Target, the ESAT-6-like protein EsxB from Corynebacterium: MSQGFKTEADVMRNTAHRVDDTNQEVSAELSRLRSIVDGVRASWEGTAQVSFDNLMQRWDASAKGLQDALQSISDNIRGNATSFENVEADNQSAFSAVGGQGLAL

Starting minibinder, 66 residues: MSRFRRQVSRQLRRLERERRRLLADAKDIVEEAKRGSKFFGPLVEEIDRLERKVRAAARRAARAAR

Computed backbone of the complex, before any changes:
């Protein structure tokens, strides 16, 4: 019965929240993977440590890029939800009966 | 709506590129580990879990664009 109080902006924000939750799960998996890699590195001797250090730097950059992409998606969804709400508020403030559900574009 | 769709589609392509880079880096780490460690099995399993979670994130984002 609560669907009558959910707006499109609320649905968008719920979706962005779910993307954020998944991004946190990805962050946890990245941290666990980093711990495993650190353990493998610690058991390694010789020139292999230099190779791991280079790989770890690349991996850290790629992990940040992935998380930034997910954050940008959720930010875009939230920005669109806010734009939708601003159009709805402007329509209500104008007291235009014919424009109550009007498209702002 | 088409501007929103284009923006999210652009970010989904970026996410796919970053996923590919991350997984390629993970494969390089596995190959290096194989050269001198017997402990690469848990690393492979964790990479598989990461891949599944990143794909789930991509599917959620794609639904938001529909």
């Amino acid at each position: 019965m609560s669907q009558g109080f959910k707006t499109e902006a609320d649905v968008m924000r719920n979706t962005a929240h779910r993307v954020d939750d998944t991004n946190q799960e990805v962050s946890a998996e990245l941290s666990r993977l980093r711990s495993i890699v650190d353990g493998v590195r610690a058991s390694w001797e010789g020139t292999a440590q230099v190779s791991f250090d280079n790989l770890m730097q690349r991996w850290d950059a790629s992990a940040k890029g992935l998380q930034d992409a997910l954050q940008s998606i959720s930010d875009n969804i939230r920005g669109n939800a806010t734009s939708f709400e601003n159009v709805e508020a402007d329509n209500q403030s104008a007291f235009s009966a014919v424009g109550g559900q009007g498209l702002a574009l | 709506m088409s501007r929103f769709r284009r923006q999210v589609s652009r970010q989904l392509r970026r996410l796919e590129r970053e996923r590919r880079r991350l997984l390629a880096d993970a494969k390089d780490i596995v190959e290096e580990a194989k050269r001198g460690s017997k402990f690469f099995g848990p690393l492979v399993e964790e990479i598989d879990r990461l891949e599944r979670k990143v794909r789930a994130a991509a599917r959620r984002a794609a639904r938001a664009a529909r």

The site was a helical surface where hydrophobic target residues, including L33, F52, W59, L66, L70 and I73, lay between charged ones such as E29, R32 and R58. Binder helix 1 followed the target from F52 to N80, and helix 2 mainly followed it from T15 to I36. All structures and binding changes came from computation, and none was measured. Each mutant was compared with the parent sequence, the best design up to that point.

Computed for I29K+L43I: far weaker binding, with no reliable placement on the target. Binder I29 had rested against target F52, L55 and W59, and binder L43 against target L33 and I36. Burying a charged lysine was probably costly, although the reshaped side chain at 43 may have contributed.

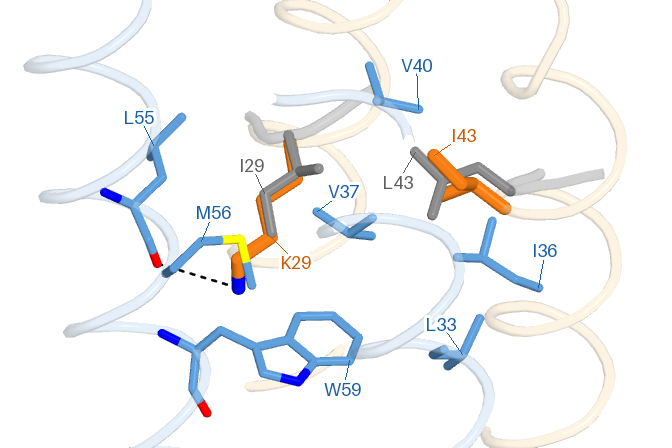
I29K+L43I near target L33, I36, L55 and W59, with old side chains gray, new ones orange and target residues blue. Dashes in these pictures mark polar contacts in a single prediction; the text goes by what most predictions agree on, which may be fewer bonds.

The F4L+R49F mutant was predicted to bind less avidly than the parent sequence. Binder F4 had contacted target I77 and N80, while binder R49 formed a salt bridge with target E29. The mutant's placement was uncertain, and losing either the ring at 4 or the charge at 49 could have mattered.

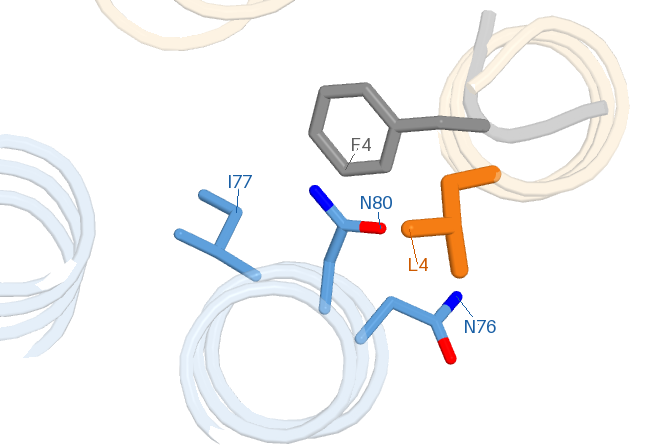
F4L, laid onto the parent's pose, near target N76, I77 and N80.

Predicted affinity following G36A+R60K decreased sharply, and no dependable complex emerged. Binder G36, in the loop, had only grazed target W44, and binder R60 had lain against target R18. Alanine may have restricted the turn, but these contacts did not explain so large a loss.

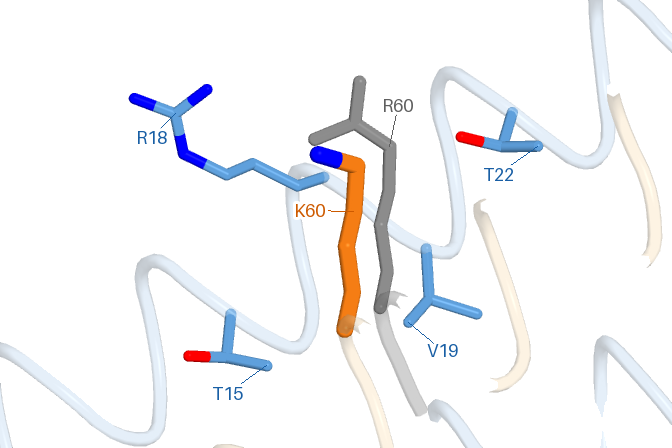
R60K near target T15, R18, V19 and T22.

Modelled binding with I29K+A61Y worsened greatly, leaving the binder's position unresolved. Binder A61 had only brushed target I73, where tyrosine might not have fitted. A second loss involving I29K suggested that the patch around target W59 disfavored charge, although that swap was never made alone.

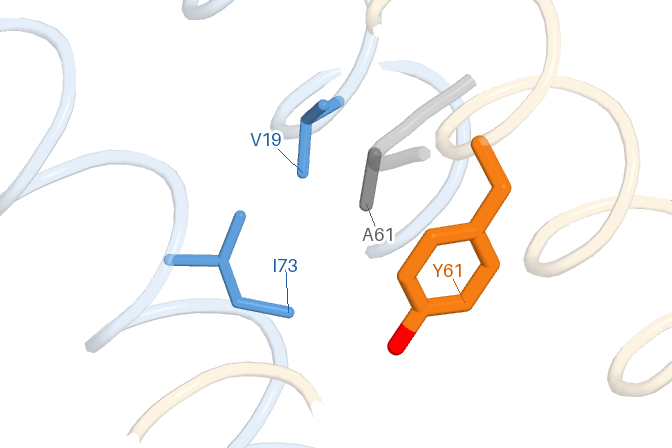
A61Y, laid onto the parent's pose, near target V19 and I73.

Computed for E18I+R60K: much weaker binding, without a trustworthy structure. Binder E18 had sat against target G65 and L66, where a branched isoleucine might have been awkward. Binder R60, beside target R18, had again become lysine in a poorly faring pair, so retaining its charge was not necessarily enough.

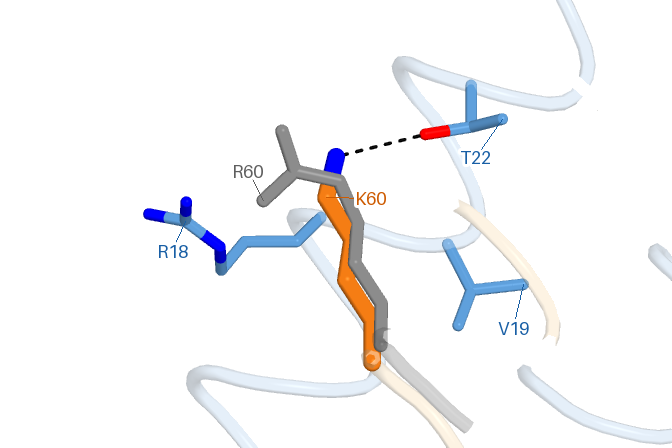
R60K near target R18, V19 and T22.

The F39D+E46A mutant was expected to bind about as well as the parent sequence, which was retained. Binder 39 lost its faint contacts with target V40 and S43. Alanine at binder 46 gave up a salt bridge to target R32 but also removed a negative charge near target E29, effects that may have cancelled.

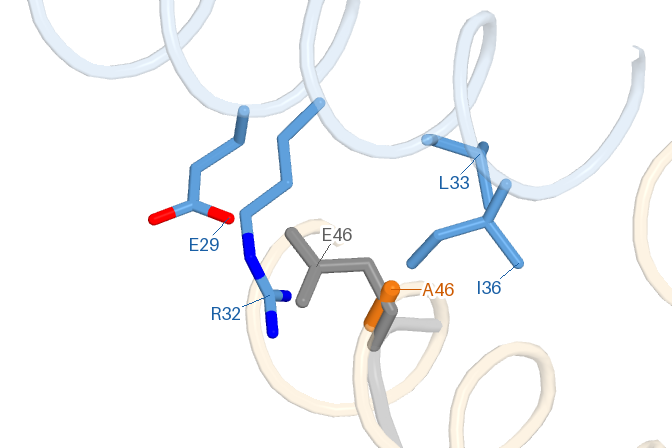
E46A near target E29, R32, L33 and I36.

Predicted affinity following D25S+F39Y decreased, and the binding geometry became uncertain. Binder D25 had contacted target W59, paired with target R58 and hydrogen-bonded to target S62. Serine could not supply that charge pair, a plausible cause given how marginal binder F39 had been.

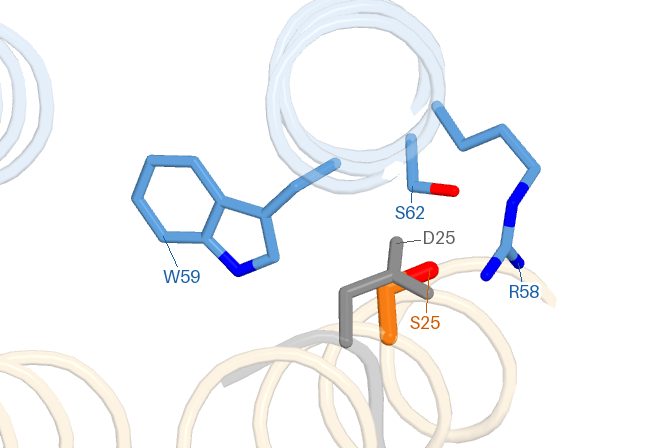
D25S near target R58, W59 and S62.

Modelled binding with V54M+A64L held level. Binder M54 kept target L66 and added V26, while binder L64 kept target T15 and I77 and added M12. The larger side chains fitted, but their extra contacts brought no clear advantage, and neither was kept.

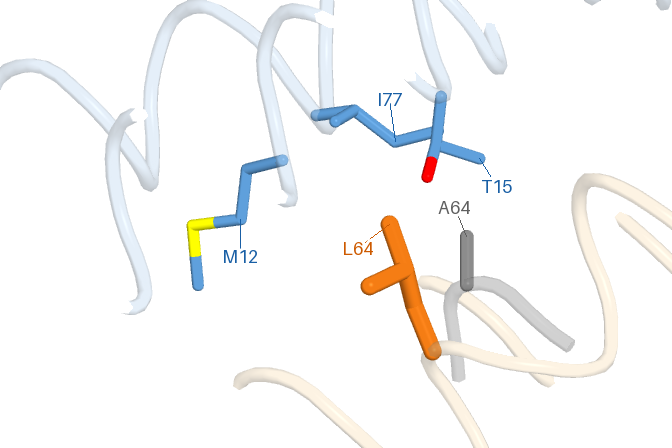
A64L near target M12, T15 and I77.

Computed for S37Q+R60N: weaker binding, with no well-defined complex. Binder S37, in the loop, had touched target W44. Glutamine may have crowded that spot, or asparagine at binder 60 may have been too short to lie along target R18.

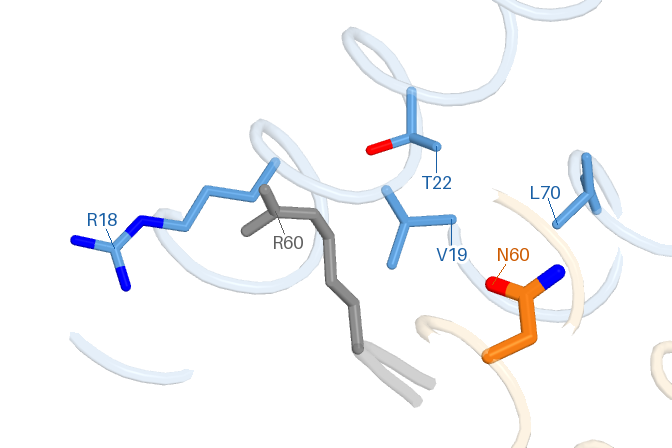
R60N, laid onto the parent's pose, near target R18, V19 and T22.

The E32A+A57F mutant was predicted to bind far more avidly and became the parent sequence. Binder A57 had reached only target T22, whereas phenylalanine spanned both target helices, contacting V19, T22, N23, L70 and I73. Binder 32 stayed against target F52 and exchanged target L55 for W44. Elsewhere, binder Q11 gained hydrogen bonds to target N76 and the backbone of S72. The ring probably filled a largely hydrophobic hollow, although removing a charge beside target F52 may also have helped.

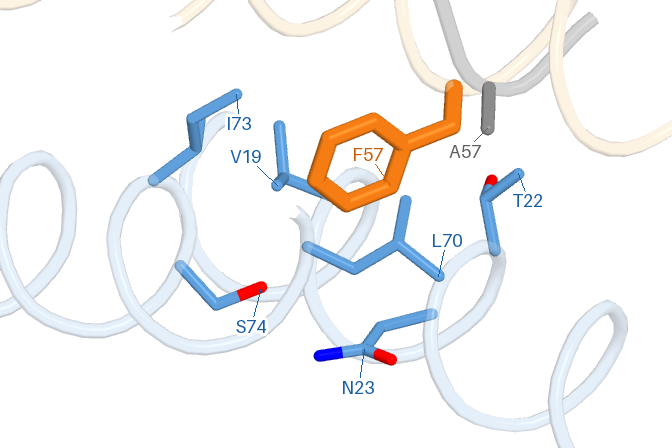
A57F near target V19, T22, N23, L70 and I73.

Predicted affinity following D25L+I47R decreased relative to this new parent. Leucine at binder 25 still touched target R58 and W59 but lost the salt bridge to R58 and the hydrogen bond to S62. Arginine at binder 47 lost contact with target L33, and binder Q11 lost its new hydrogen bonds. Each swap seemed to offer chemistry ill suited to its surroundings.

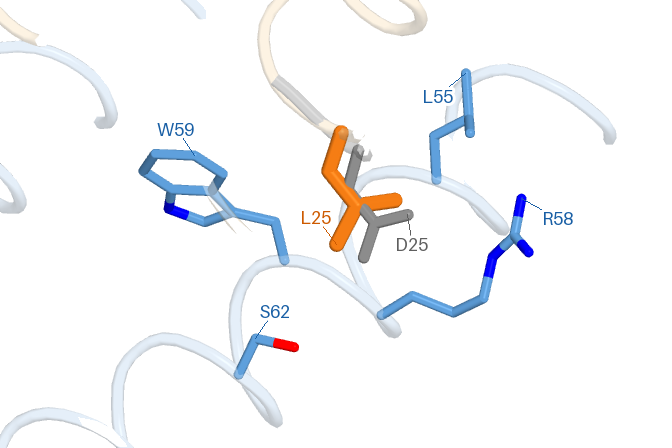
D25L near target L55, R58, W59 and S62.

Modelled binding with R19M+L22A worsened greatly, and the binder could not be placed reliably. Binder R19 had scarcely reached target L66, but binder L22 had nestled among target W59, S62, A63 and L66. A cavity left by shortening that central leucine was the likelier explanation.

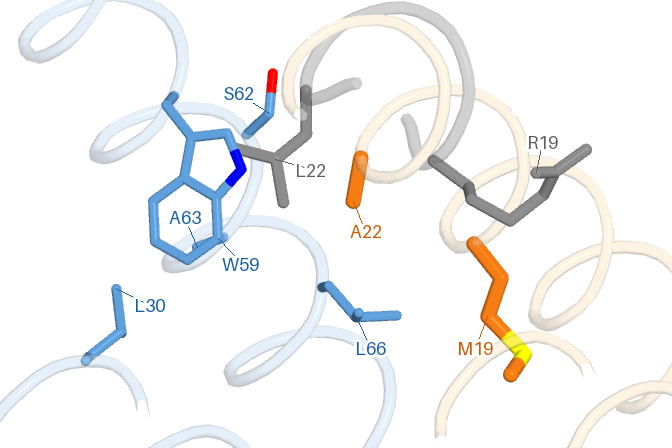
R19M+L22A near target L30, W59, S62, A63 and L66.

Computed for D28R+S37M: far weaker binding, with an unresolved interface. Binder D28 had formed a salt bridge with target R58, so reversing its charge probably turned attraction into repulsion. Methionine at binder 37, which had skimmed target V40, S43 and W44, could also have disturbed the loop.

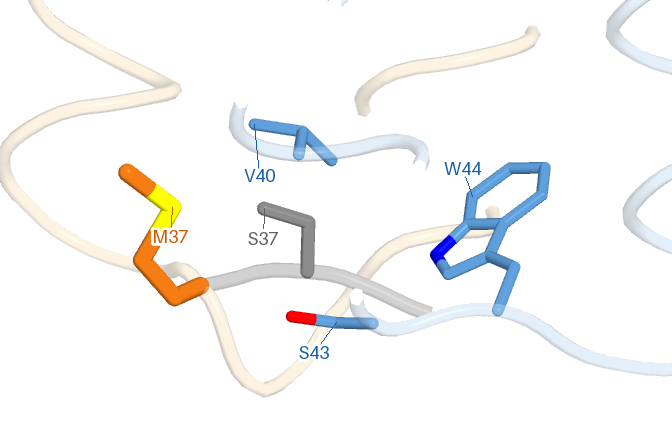
S37M near target V40, S43 and W44.

The E18W+R60P mutant was expected to bind much less avidly and yielded no credible arrangement. Proline could not replace the hydrogen bond from binder R60 to target T22 and probably disrupted helix 2. Tryptophan at binder 18 may also have been too bulky against target G65 and L66.

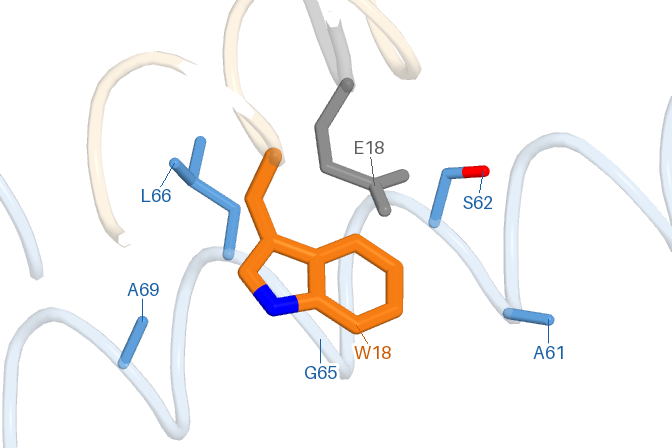
E18W near target S62, G65, L66 and A69.

Predicted affinity following L22F+R60I increased, and this mutant became the parent sequence. Binder F22 retained target W59, S62, A63 and L66 and reached across to target L30. Binder 60 traded its hydrogen bond to target T22 for contacts with target R18 and V19. Binder F4, I29 and A33 also gained target M12, V37 and V40, respectively, while some helix 1 contacts lapsed. Fuller hydrophobic packing was a reasonable explanation, but neither swap could be credited separately.

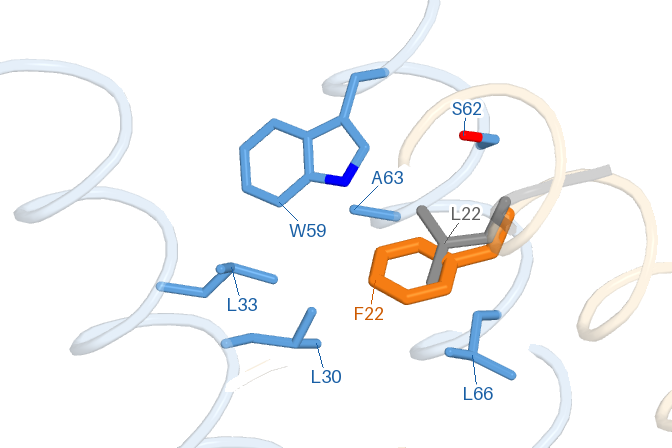
L22F near target L30, W59, S62, A63 and L66.

Modelled binding with V8L+E46A held, and the parent sequence stood. Binder L8 settled against target I73 and I77, where valine had made only glancing contact with N76 and I77. Binder A46 kept target L33 but lost R32 and I36, perhaps again offset by reduced repulsion from target E29.

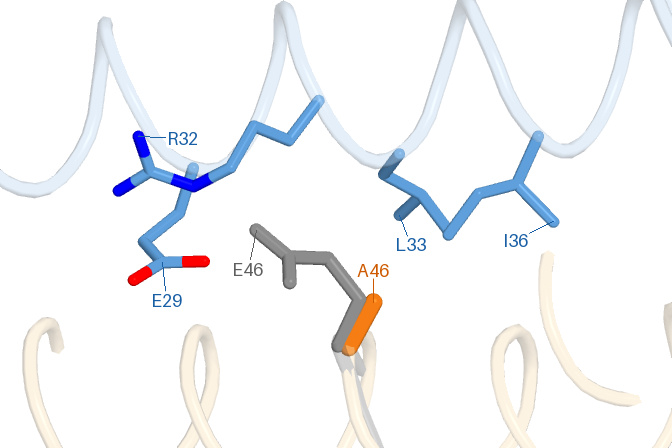
E46A near target E29, R32, L33 and I36.

Computed for F39D+E46A, repeated on the current parent: essentially unaltered binding, so neither swap was adopted. Binder F39 had by now lain against target I36, G39 and V40, and aspartate lost those contacts. Binder A46 retained only target L33. Neither that ring nor the salt bridge to target R32 appeared essential.

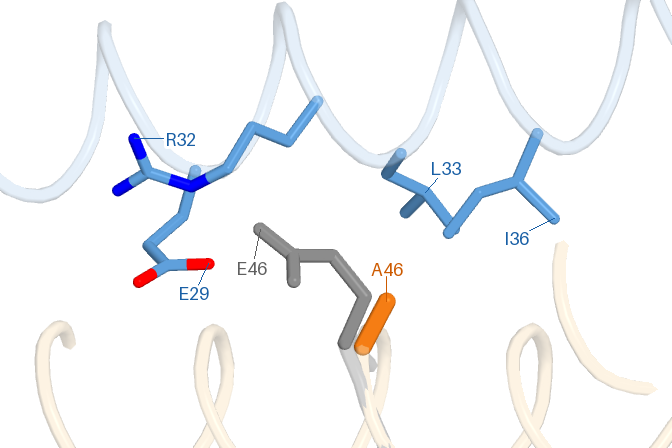
E46A beside target E29, R32, L33 and I36.

The F4H+I60Y mutant was predicted to bind less avidly than the parent sequence. Histidine at binder 4 hydrogen-bonded to target N80 but lost target M12, N76 and I77. Tyrosine at binder 60 kept target R18 and lost V19. The new polar bond apparently did not repay the hydrophobic contact surrendered at the two positions.

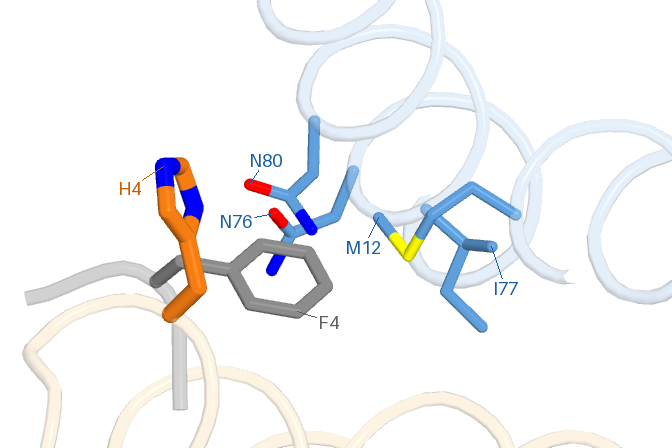
F4H near target M12, N76, I77 and N80.

The best design carried L22F+E32A+A57F+R60I, had a confidently modelled interface and was predicted to bind far better than the start: MSRFRRQVSRQLRRLERERRRFLADAKDIVEAAKRGSKFFGPLVEEIDRLERKVRAFARIAARAAR

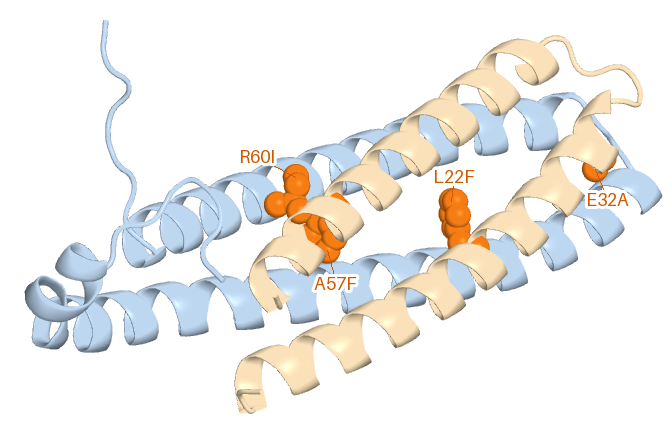
The final complex, with the target pale blue, the binder pale orange and side chains that differ from the start as orange spheres.

Overall, the predictions favored a binder with hydrophobic side chains spanning both target helices: phenylalanine at 57 against target V19, L70 and I73, phenylalanine at 22 against target L30, W59 and L66, and phenylalanine at 4 against target M12 and I77. They also favored isoleucine at binder 29 and 60 and a small, uncharged residue at binder 32. Along the edge, they favored aspartates at binder 25 and 28 facing target R58, while binder Q11 supplied hydrogen bonds to target S72 and N76. Because swaps came in pairs, these individual preferences remained inferences.

Binder positions 8, 39, 46, 54 and 64 tolerated some changes without predicted gain. The changes to avoid in the binder appeared to be a charge at 29 or 47, loss of the acid at 25 or 28, a small residue at 22, loss of phenylalanine at 4 and proline within a helix. Mutants with larger residues at loop positions 36 or 37, or bulky hydrophobic ones at binder 18, were also predicted to bind more weakly.